Substitutions in an antibody Fv against a UPF0033 domain protein

The target was a UPF0033 domain-containing protein from Alphaproteobacteria, possibly a single domain of the full protein.

Target sequence: MLGYPSKLDAEQLDLDLKGLKCPITILQTKKVLREMNVGELVKVQATDPATVRDFKLLCKTGGHKLLSSSDLDGVFTFVIKKGE

Starting Fv: VH: EVQLQESGPSLVKPSQTLSLTCSVTGDSITKDYWSWIRKFPGNKLEYMGYISNAGSPEYHPSLKSRISITRDTSKNQYYLQLNSVTTEDTATYYCASIDGDVWGAGTTVTVSS VL: DIVLTQSPATLSVTPGDSVSLSCRASQSISDDLHWYQQKSHESPRLLIKYASTLESGIPSRFSGSGSGTDFTLSINSVETEDFGMYFCQQVYLWPLTFGGGTKLEIK

Predicted structure:
């Protein structure tokens, strides 16, 4: 099924947090989300295992939508949609 | 609106444990990271540590051997314990959100015999 | 630990003057620096996040600039309520650290 390629591609940011640990991972993610417009996407990559639980909770409590969360060889990838 | 309030003794004797409570109102403590910060006489600030939204603490390396930060989600409170205090631990202690946008009023603790 | 050096230690001014407060980091911290104001008998008040982003409710006479190692808080036309302590804080690496503060006082 076709998604929203042009709009999603135009609104997607990348945030590389590989090698970083709490609390820096959460602080950098909150920094980027603060600067984003509602509905924009950020793809976050991290290696700290704490990010899996922390980012799920951040999105739930901050009103953001965690669209995907995956783990490939210890690199965690999250796609977060900025909420209101 | 989120509000923080420190509570605990104002006077602690050397070698004892300093125990402080931060009471959080207006939101659940499970939604954010929460810090303990202290200000020494002479206006020097030290970031002592935090407790994560998942309840995991992290401490300043210089305090790691004698500090504990915990929480009780049912009371919406988090705590500082600082063991084996000396007069050099005399300070005003603050609880704060990790972003620094919400602070308690602070509580002054004197360590003296 | 990252050391933040604030200068001057004390700055004496008359209301209406414009001033700049310096914070210098011992290594590059990108723009990951916050500024706080603390008046007597009050808790710290966040003024600026990430070097230059003014917090909601903070007067526009406050501004911040810099990146890397050198950062500046500027107050355009100081008002009487602005006197007090100013602290910078880095949020680039753990442990998070504060500068030693600048006291802004009336001349």
């Amino acid at each position: 099924m076709l998604g929203y390629p042009s709009k999603l591609d135009a609104e997607q940011l990348d945030l590389d947090l590989k090698g970083l640990k709490c609390p820096i991972t959460i602080l950098q993610t909150k920094k980027v989300l603060r600067e984003m417009n509602v509905g924009e996407l950020v793809k976050v990559q991290a290696t700290d295992p704490a990010t899996v639980r922390d980012f799920k909770l951040l999105c739930k409590t901050g009103g953001h939508k965690l669209l995907s969360s995956s783990d490939l060889d210890g690199v965690f990838t999250f796609v977060i949609k900025k909420g209101e | 609106e989120v509000q923080l309030q420190e509570s605990g003794p104002s006077l602690v004797k050397p070698s004892q444990t300093l125990s402080l409570t931060c009471s959080v109102t207006g939101d659940s403590i499970t939604k954010d990271y929460w810090s303990w910060i202290r200000k020494f006489p002479g206006n020097k600030l030290e970031y002592m540590g935090y407790i994560s939204n998942a309840g995991s603490p992290e401490y300043h390396p210089s305090l790691k051997s004698r500090i504990s930060i915990t929480r009780d989600t049912s009371k919406n409170q988090y705590y500082l314990q600082l063991n084996s205090v000396t007069t050099e631990d005399t300070a005003t202690y603050y609880c704060a959100s990790i972003d620094g946008d919400v602070w308690g009023a602070g509580t002054t603790v004197t360590v003296s015999s | 630990d990252i050391v933040l050096t604030q200068s001057p230690a004390t700055l004496s001014v008359t209301p209406g003057d414009s001033v700049s407060l310096s914070c210098r980091a011992s290594q590059s911290i990108s723009d990951d620096l916050h500024w706080y104001q603390q008046k007597s008998h009050e808790s710290p008040r966040l003024l600026i996040k990430y070097a230059s982003t003014l917090e909601s409710g903070i007067p526009s006479r406050f501004s911040g600039s810099g990146s890397g190692t050198d950062f500046t808080l500027s107050i355009n036309s100081v008002e009487t309520e602005d006197f007090g302590m100013y602290f910078c804080q880095q949020v680039y690496l753990w442990p998070l650290t504060f500068g030693g503060g600048t006291k802004l006082e009336i001349k």

The site was largely helical, with one stretch running from the loop residue Cys22 to Arg34 and another from Arg53 to Thr61. Binder residues are marked HC (heavy chain) or LC (light chain) and numbered sequentially along each chain, while unmarked residues belong to the target. All structures and binding outcomes here were computed predictions, not measurements. Each trial was compared with the parent sequence, the best design up to that point.

Trial 1. HC Asn53→Tyr with LC Tyr92→Trp rendered the binder neither more nor less potent in predicted binding. In CDR-H2, HC Asn53 had hydrogen-bonded to the Asp54 backbone and rested on Leu57. Tyrosine gave up that bond but covered Ile26, Asp54, Leu57 and Leu58, possibly an even trade. In CDR-L3, tryptophan only grazed Ile24 and Gln28. Neither substitution was kept.

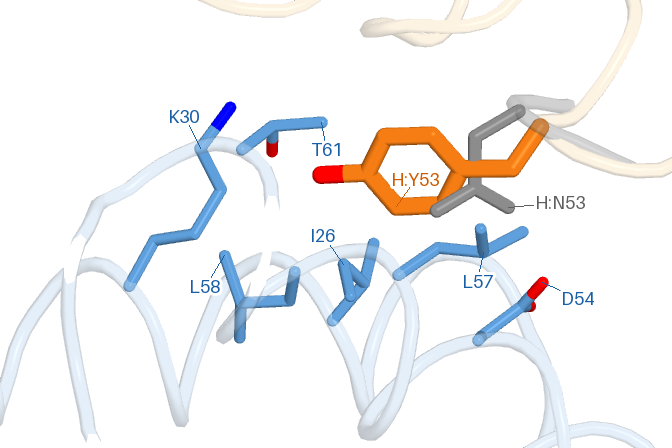
HC Asn53→Tyr near Ile26, Asp54, Leu57 and Leu58, with the old side chain gray, the new one orange and target residues blue. Here and below, any dashes link polar atoms that lie close in one sampled model; the text follows the consensus of the predictions, so the two can differ.

Trial 2. For the binder in complex with the target, LC Leu93→Ala was a predicted affinity-enhancing change. Leucine and alanine both merely brushed Ile24 from CDR-L3, so the contacts did not explain the gain. The alanine entered the parent sequence.

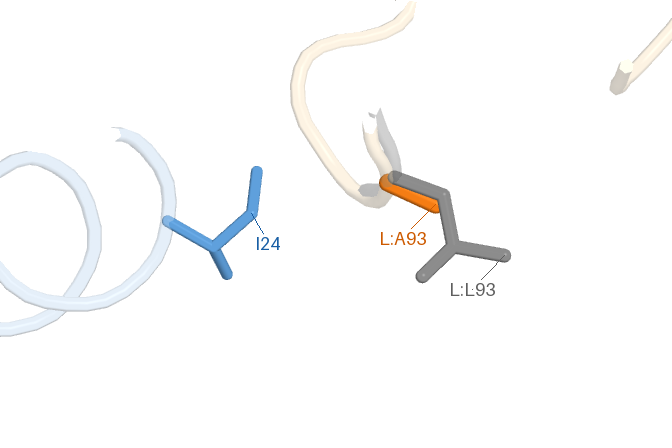
LC Leu93→Ala beside Ile24.

Trial 3. Predicted binding verdict for HC Asp32→Glu with HC Tyr33→Phe: improved. In CDR-H1, the longer acid retained the salt bridge to Lys30. Phenylalanine packed against Cys22 and Ile26 as tyrosine had, but lacked the hydroxyl that had bonded to Asp54. A plain ring may have suited those nonpolar neighbours, or glutamate may have reached the lysine more comfortably. The effects could not be separated, and both substitutions were carried forward.

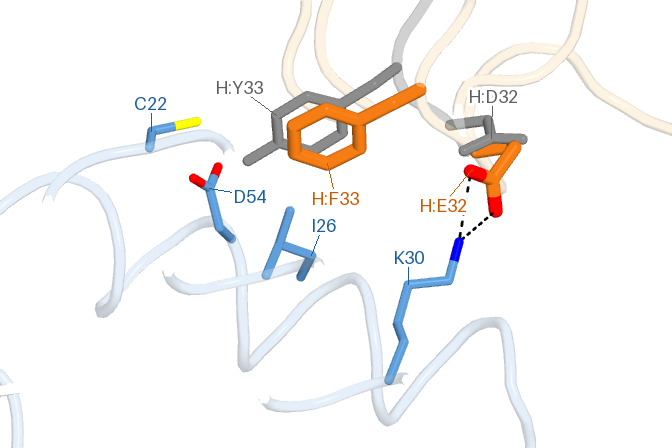
HC Tyr33→Phe and HC Asp32→Glu with Cys22, Ile26, Lys30 and Asp54.

Trial 4. The thing to know about HC Ser56→Tyr with LC Tyr92→Asn was that the pair left the modelled interaction about where it stood. HC Ser56, in CDR-H2, had made no lasting contact, whereas tyrosine lay against Arg53. LC Asn92 skimmed Ile24 just as the tyrosine had. The parent sequence was unchanged.

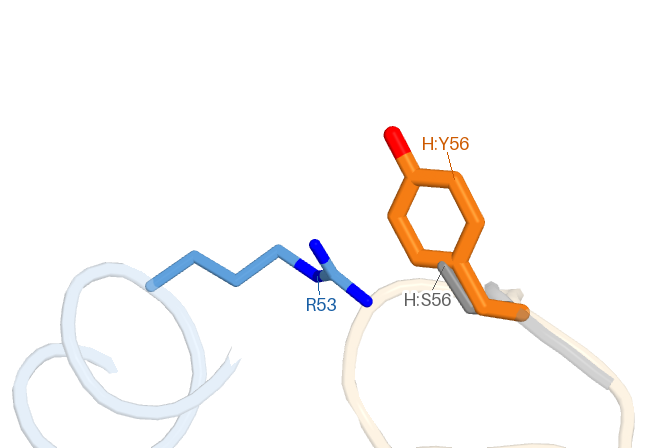
HC Ser56→Tyr beside Arg53.

Trial 5. If LC Tyr92→Asn was made alone, the binder was expected to bind about equally well. Both the large ring and the small amide had only marginal contact with Ile24, suggesting that this side chain contributed little. The substitution was not adopted here.

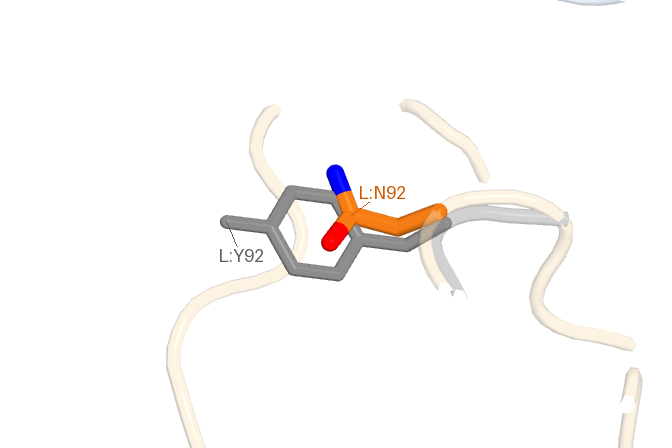
LC Tyr92→Asn, with no target residue near enough to be drawn.

Trial 6. HC Ser56→Tyr alone rendered the binder no more and no less potent in the prediction. The ring again met Arg53, which serine had not reached. Aromatic rings can pair well with arginine, but this contact, perhaps too exposed to solvent, brought no clear benefit. Serine stayed.

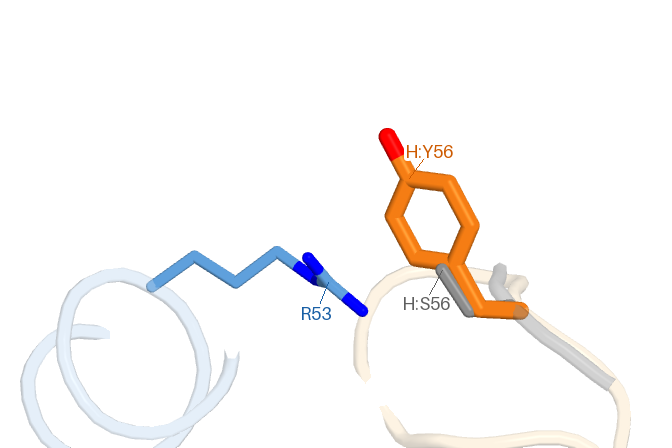
HC Ser56→Tyr next to Arg53.

Trial 7. HC Lys31→Gln, HC Tyr50→Trp, HC Asn53→Val and LC Tyr50→Gln together were strongly affinity-reducing in the modelled complex. The new HC residues kept their predecessors' partners: Thr61 for position 31, Cys22 and Pro23 for 50, and Leu57 for 53. In CDR-L2, LC Tyr50 had lain against Lys31 and Arg34, but glutamine reached only Lys31, and the salt bridge from LC Glu55 to Arg34 disappeared. The looser hold on Arg34 was one possible cause, though no substitution was isolated. The set was discarded.

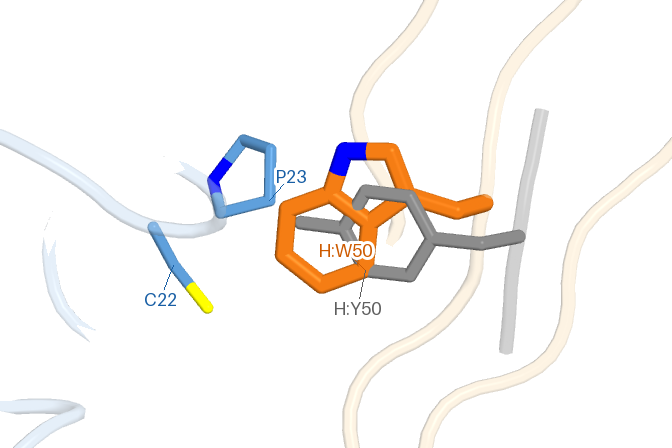
HC Tyr50→Trp with Cys22 and Pro23.

Trial 8. Predicted binding verdict for HC Asn53→Leu, HC Ile98→Leu, LC Asp31→Glu and LC Asp32→Tyr: worsened. HC Leu53 added Leu58 to its contact with Leu57, and HC Leu98, in CDR-H3, stayed on Pro23 and Leu27. In CDR-L1, LC Glu31 preserved a salt bridge to Lys31. LC Tyr32 still hydrogen-bonded to Gln28 but could only pack against Lys31, where aspartate had paired with its charge. That lost pairing may have outweighed the added packing. None was kept.

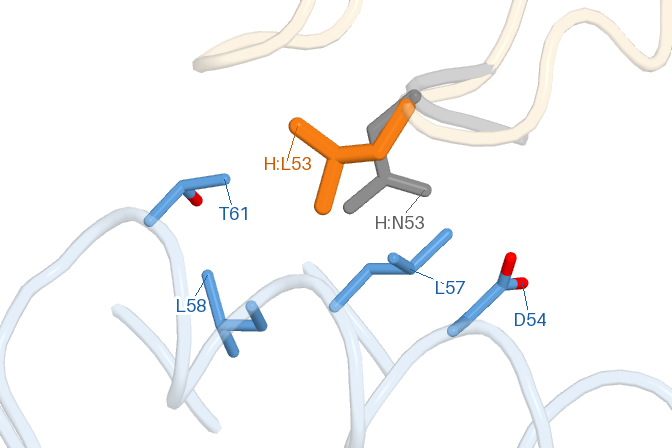
HC Asn53→Leu with Asp54, Leu57, Leu58 and Thr61.

Trial 9. The thing to know about HC Gly55→Ile with LC Thr53→Ala was that the pair greatly weakened the predicted interaction. HC position 55 had no settled target contact in either form, and LC position 53 went from brushing Arg34 and Glu35 to brushing Arg34 alone. HC Phe33 shifted from Cys22 toward Asp54. These small differences did not account for the loss. Glycine permits backbone angles that isoleucine resists, so CDR-H2 may have been strained. Both were rejected.

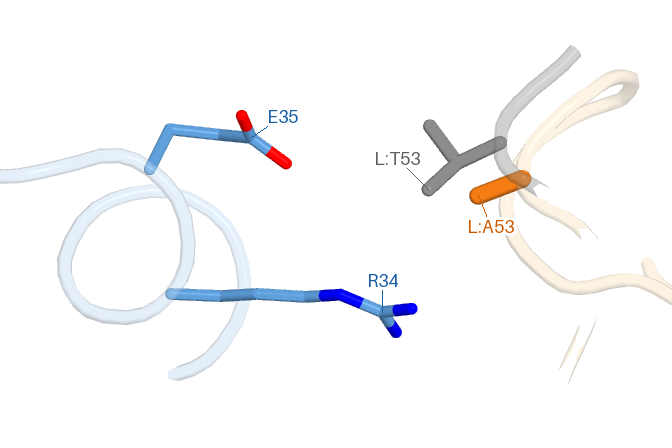
LC Thr53→Ala near Arg34 and Glu35.

Trial 10. If HC Lys31→Thr, HC Glu32→Leu, HC Ala54→Tyr and LC Asp32→Tyr were made, the binder was expected to bind far worse. The complex could not be placed reliably, so the new contacts were unknown. In the parent sequence, HC Lys31 had rested on Thr61 and HC Ala54 on Arg53, while HC Glu32 and LC Asp32 had paired with Lys30 and Lys31, respectively. Removing acids that faced both lysines was a plausible cause. The variant was dropped.

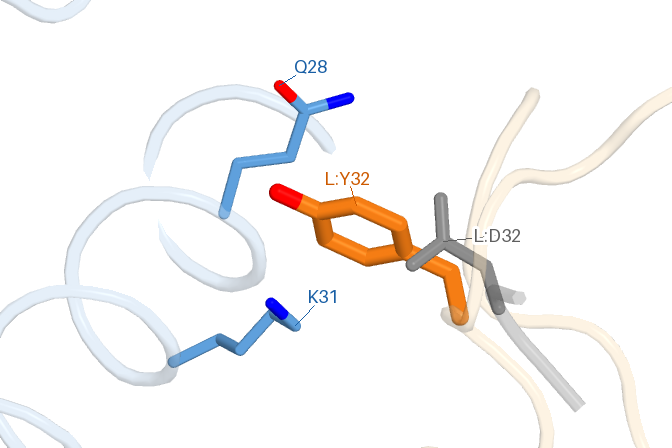
LC Asp32→Tyr with Gln28 and Lys31.

Trial 11. LC Trp94→Val rendered the binder less potent in predicted binding. This CDR-L3 tryptophan had packed against Pro23. Valine touched both Pro23 and Ile24, but nearby LC Leu96 lost its contact with Leu27. The broad indole probably covered the proline and supported the loop better than a small branched side chain could. Tryptophan was retained.

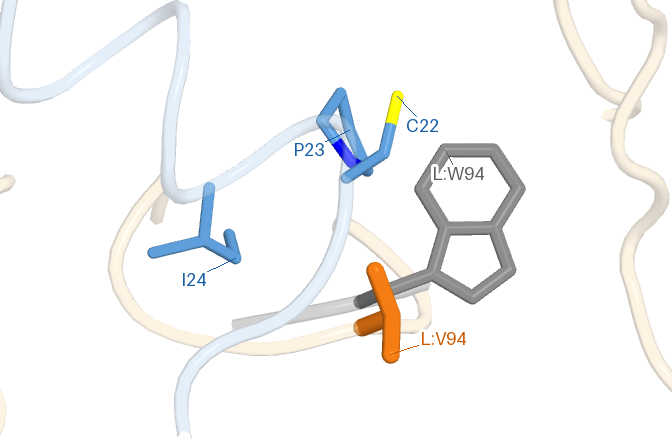
LC Trp94→Val with Cys22, Pro23 and Ile24.

Trial 12. In the modelled complex, HC Lys31→Arg with HC Ser56→Tyr was an affinity-neutral change. Arginine kept the CDR-H1 contact with Thr61 and added a hydrogen bond to its backbone, while tyrosine again leaned on Arg53. Since the tyrosine had been neutral alone, the extra bond appeared to be worth little. Neither was adopted.

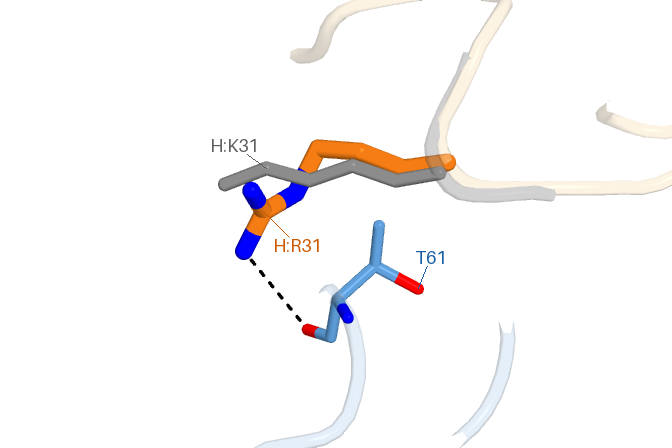
HC Lys31→Arg beside Thr61.

Trial 13. Predicted binding verdict for HC Asp99→Glu: steady. Both acids formed a salt bridge from CDR-H3 to Lys30, and glutamate also packed along the lysine. The flexible lysine seemed to accommodate either length of acid. Aspartate remained.

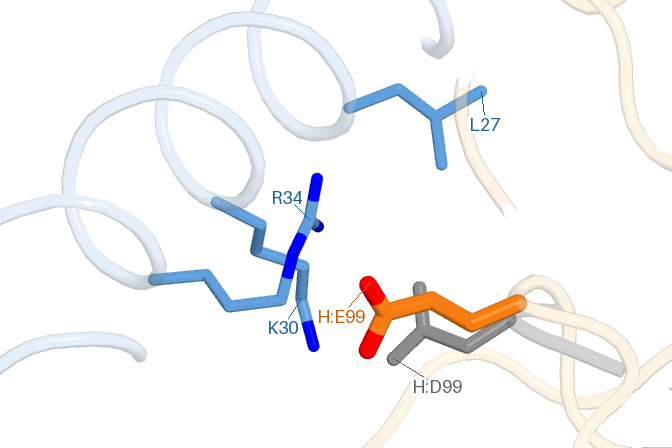
HC Asp99→Glu with Leu27, Lys30 and Arg34.

Trial 14. The thing to know about HC Phe33→Tyr, HC Ile98→Leu, LC Ala93→Ser and LC Leu96→Phe was that together they weakened the computed interaction. HC Tyr33 regained the hydrogen bond to Asp54 and moved from Cys22 to Pro23. LC Phe96, in CDR-L3, spread from Leu27 onto Pro23 and Ile24. HC Leu98 kept Pro23 and Leu27, and LC Ser93 still only skimmed Ile24. The added contacts did not explain a loss, though crowding around Pro23 was possible. The parent sequence stood.

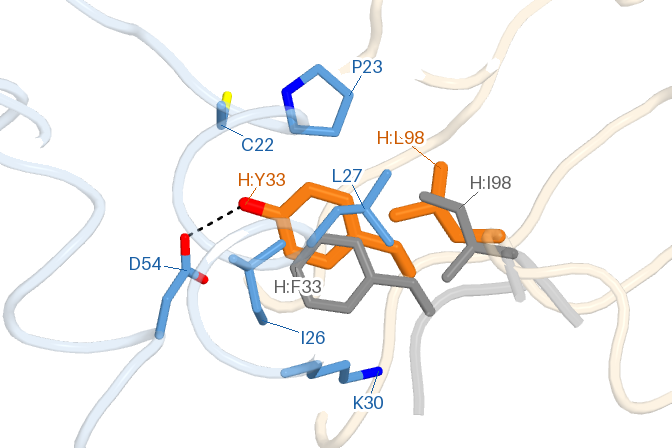
HC Phe33→Tyr and HC Ile98→Leu with Cys22, Pro23, Ile26, Leu27 and Asp54.

Trial 15. If HC Asn53→Phe, LC Ile29→Thr, LC Ser30→Asn and LC Tyr92→Asn were made, the binder was expected to bind better. HC Asn53 had packed only on Leu57 in this parent sequence, whereas phenylalanine covered Ile26, Asp54, Leu57 and Leu58, and HC Phe33 also gained Asp54. The two CDR-L1 positions had no persistent target contact before or after, and LC Asn92, neutral alone, still grazed Ile24. Covering the hydrophobic patch was an attractive explanation but unproven, since tyrosine had reached the same residues in trial 1 without a gain. All four were carried forward.

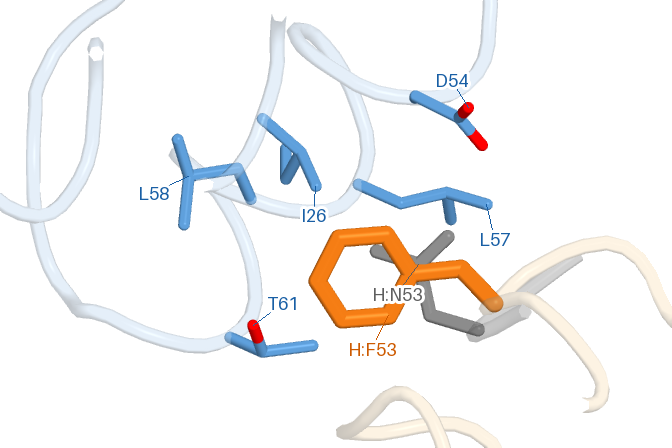
HC Asn53→Phe with Ile26, Asp54, Leu57 and Leu58.

Trial 16. HC Thr30→Asp, LC Asp32→Asn, LC Val91→Phe and LC Leu96→Gln rendered the binder much less potent in the prediction. LC Asn32 lost both the Gln28 hydrogen bond and the Lys31 salt bridge, settling against Ile24 instead. LC Phe91 pressed on Ile24 and Leu27, which valine had only brushed, while polar LC Gln96 gave up leucine's packing on Leu27. HC position 30 stayed marginal to Thr61. LC Lys49 and LC Glu55 also let go of Arg34. The loss of LC polar contacts probably contributed, and the set was rejected.

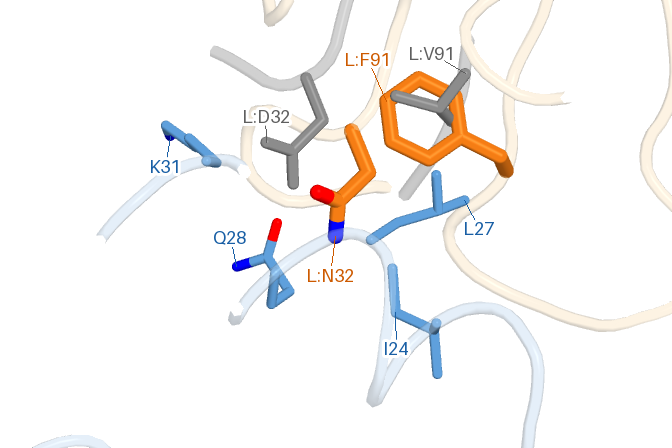
LC Asp32→Asn and LC Val91→Phe with Ile24, Leu27, Gln28 and Lys31.

Trial 17. For the binder in complex with the target, HC Ile98→Glu, LC Tyr50→Ala, LC Asn92→Ser and LC Ala93→Val made a strongly affinity-reducing combination by prediction. No trustworthy binding geometry emerged. HC Ile98 had sat on Pro23 and Leu27, a poor setting for a charge, and LC Tyr50 had covered Lys31 and Arg34, which alanine would be too short to do. These seemed likelier causes than the CDR-L3 positions, which had scarcely met Ile24. None was kept.

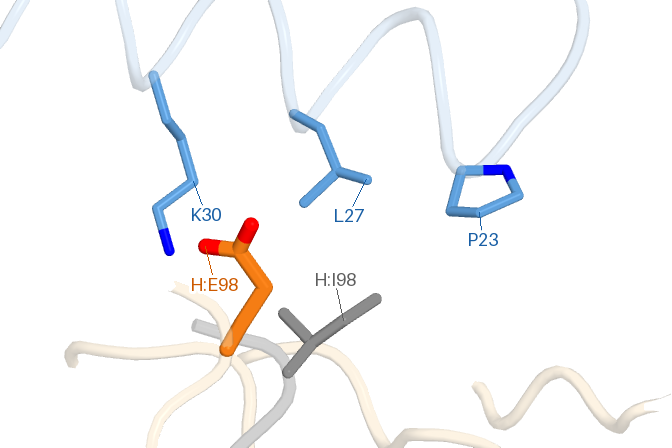
HC Ile98→Glu with Pro23, Leu27 and Lys30.

Trial 18. Predicted binding verdict for HC Ala54→Glu with LC Glu55→Leu: steady. In CDR-H2, glutamate kept alanine's packing on Arg53, added a salt bridge to it and reached Leu57. In CDR-L2, leucine gave up the salt bridge to Arg34, and framework residue LC Lys49 also left that arginine. Gain and loss may have cancelled, or both may have been small. Neither was adopted.

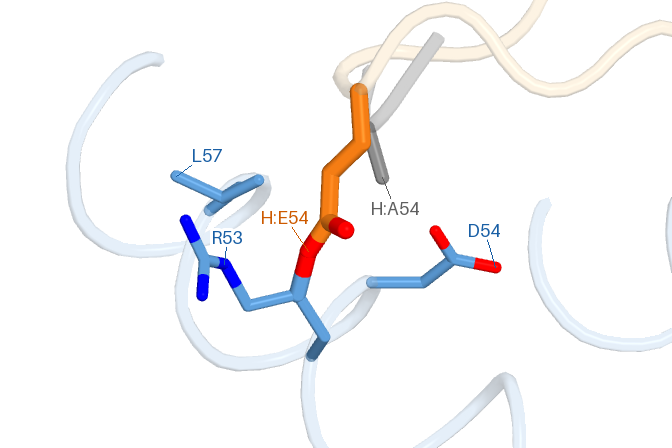
HC Ala54→Glu with Arg53, Asp54 and Leu57.

The best design overall came from trial 15. It carried HC Glu32, Phe33 and Phe53 with LC Thr29, Asn30, Asn92 and Ala93, had a confidently modelled interface, and was predicted to bind far better than the starting Fv.

Final Fv: VH: EVQLQESGPSLVKPSQTLSLTCSVTGDSITKEFWSWIRKFPGNKLEYMGYISFAGSPEYHPSLKSRISITRDTSKNQYYLQLNSVTTEDTATYYCASIDGDVWGAGTTVTVSS VL: DIVLTQSPATLSVTPGDSVSLSCRASQSTNDDLHWYQQKSHESPRLLIKYASTLESGIPSRFSGSGSGTDFTLSINSVETEDFGMYFCQQVNAWPLTFGGGTKLEIK

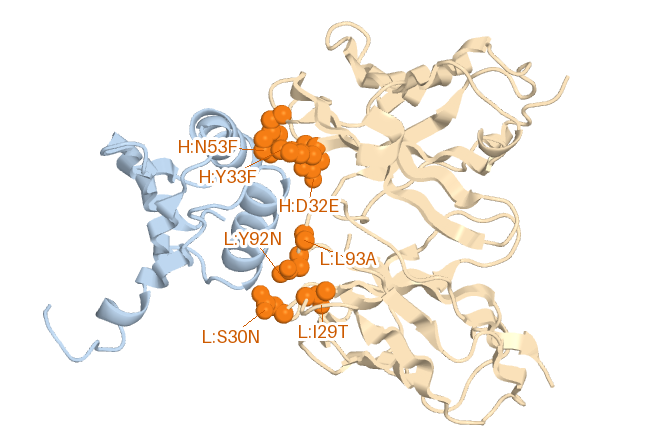
The final complex, with the target pale blue, the binder pale orange and side chains that differ from the start shown as orange spheres.

The predictions favored a binder that covered the target's nonpolar surface and met its lysines with acids. HC Phe33 and HC Phe53 lay over Ile26, with the latter extending to Leu57 and Leu58. HC Tyr50, HC Ile98, LC Trp94 and LC Leu96 covered Cys22, Pro23 and Leu27 between them. HC Glu32 and HC Asp99 paired with Lys30, and either acid served at HC 99. LC Asp31 and LC Asp32 paired with Lys31, while LC Tyr50 lay across Lys31 and Arg34.

Single substitutions supported a large aromatic at LC 94 and alanine over leucine at LC 93, whereas LC 92 and HC 56 were tolerant. Extra contacts at Arg53 or Thr61 brought no clear predicted gain. On the less certain evidence of combined substitutions, the predictions argued against removing the acid at LC 32 or the ring at LC 50, placing polar or charged groups against Leu27, and replacing HC Gly55 with a bulky residue.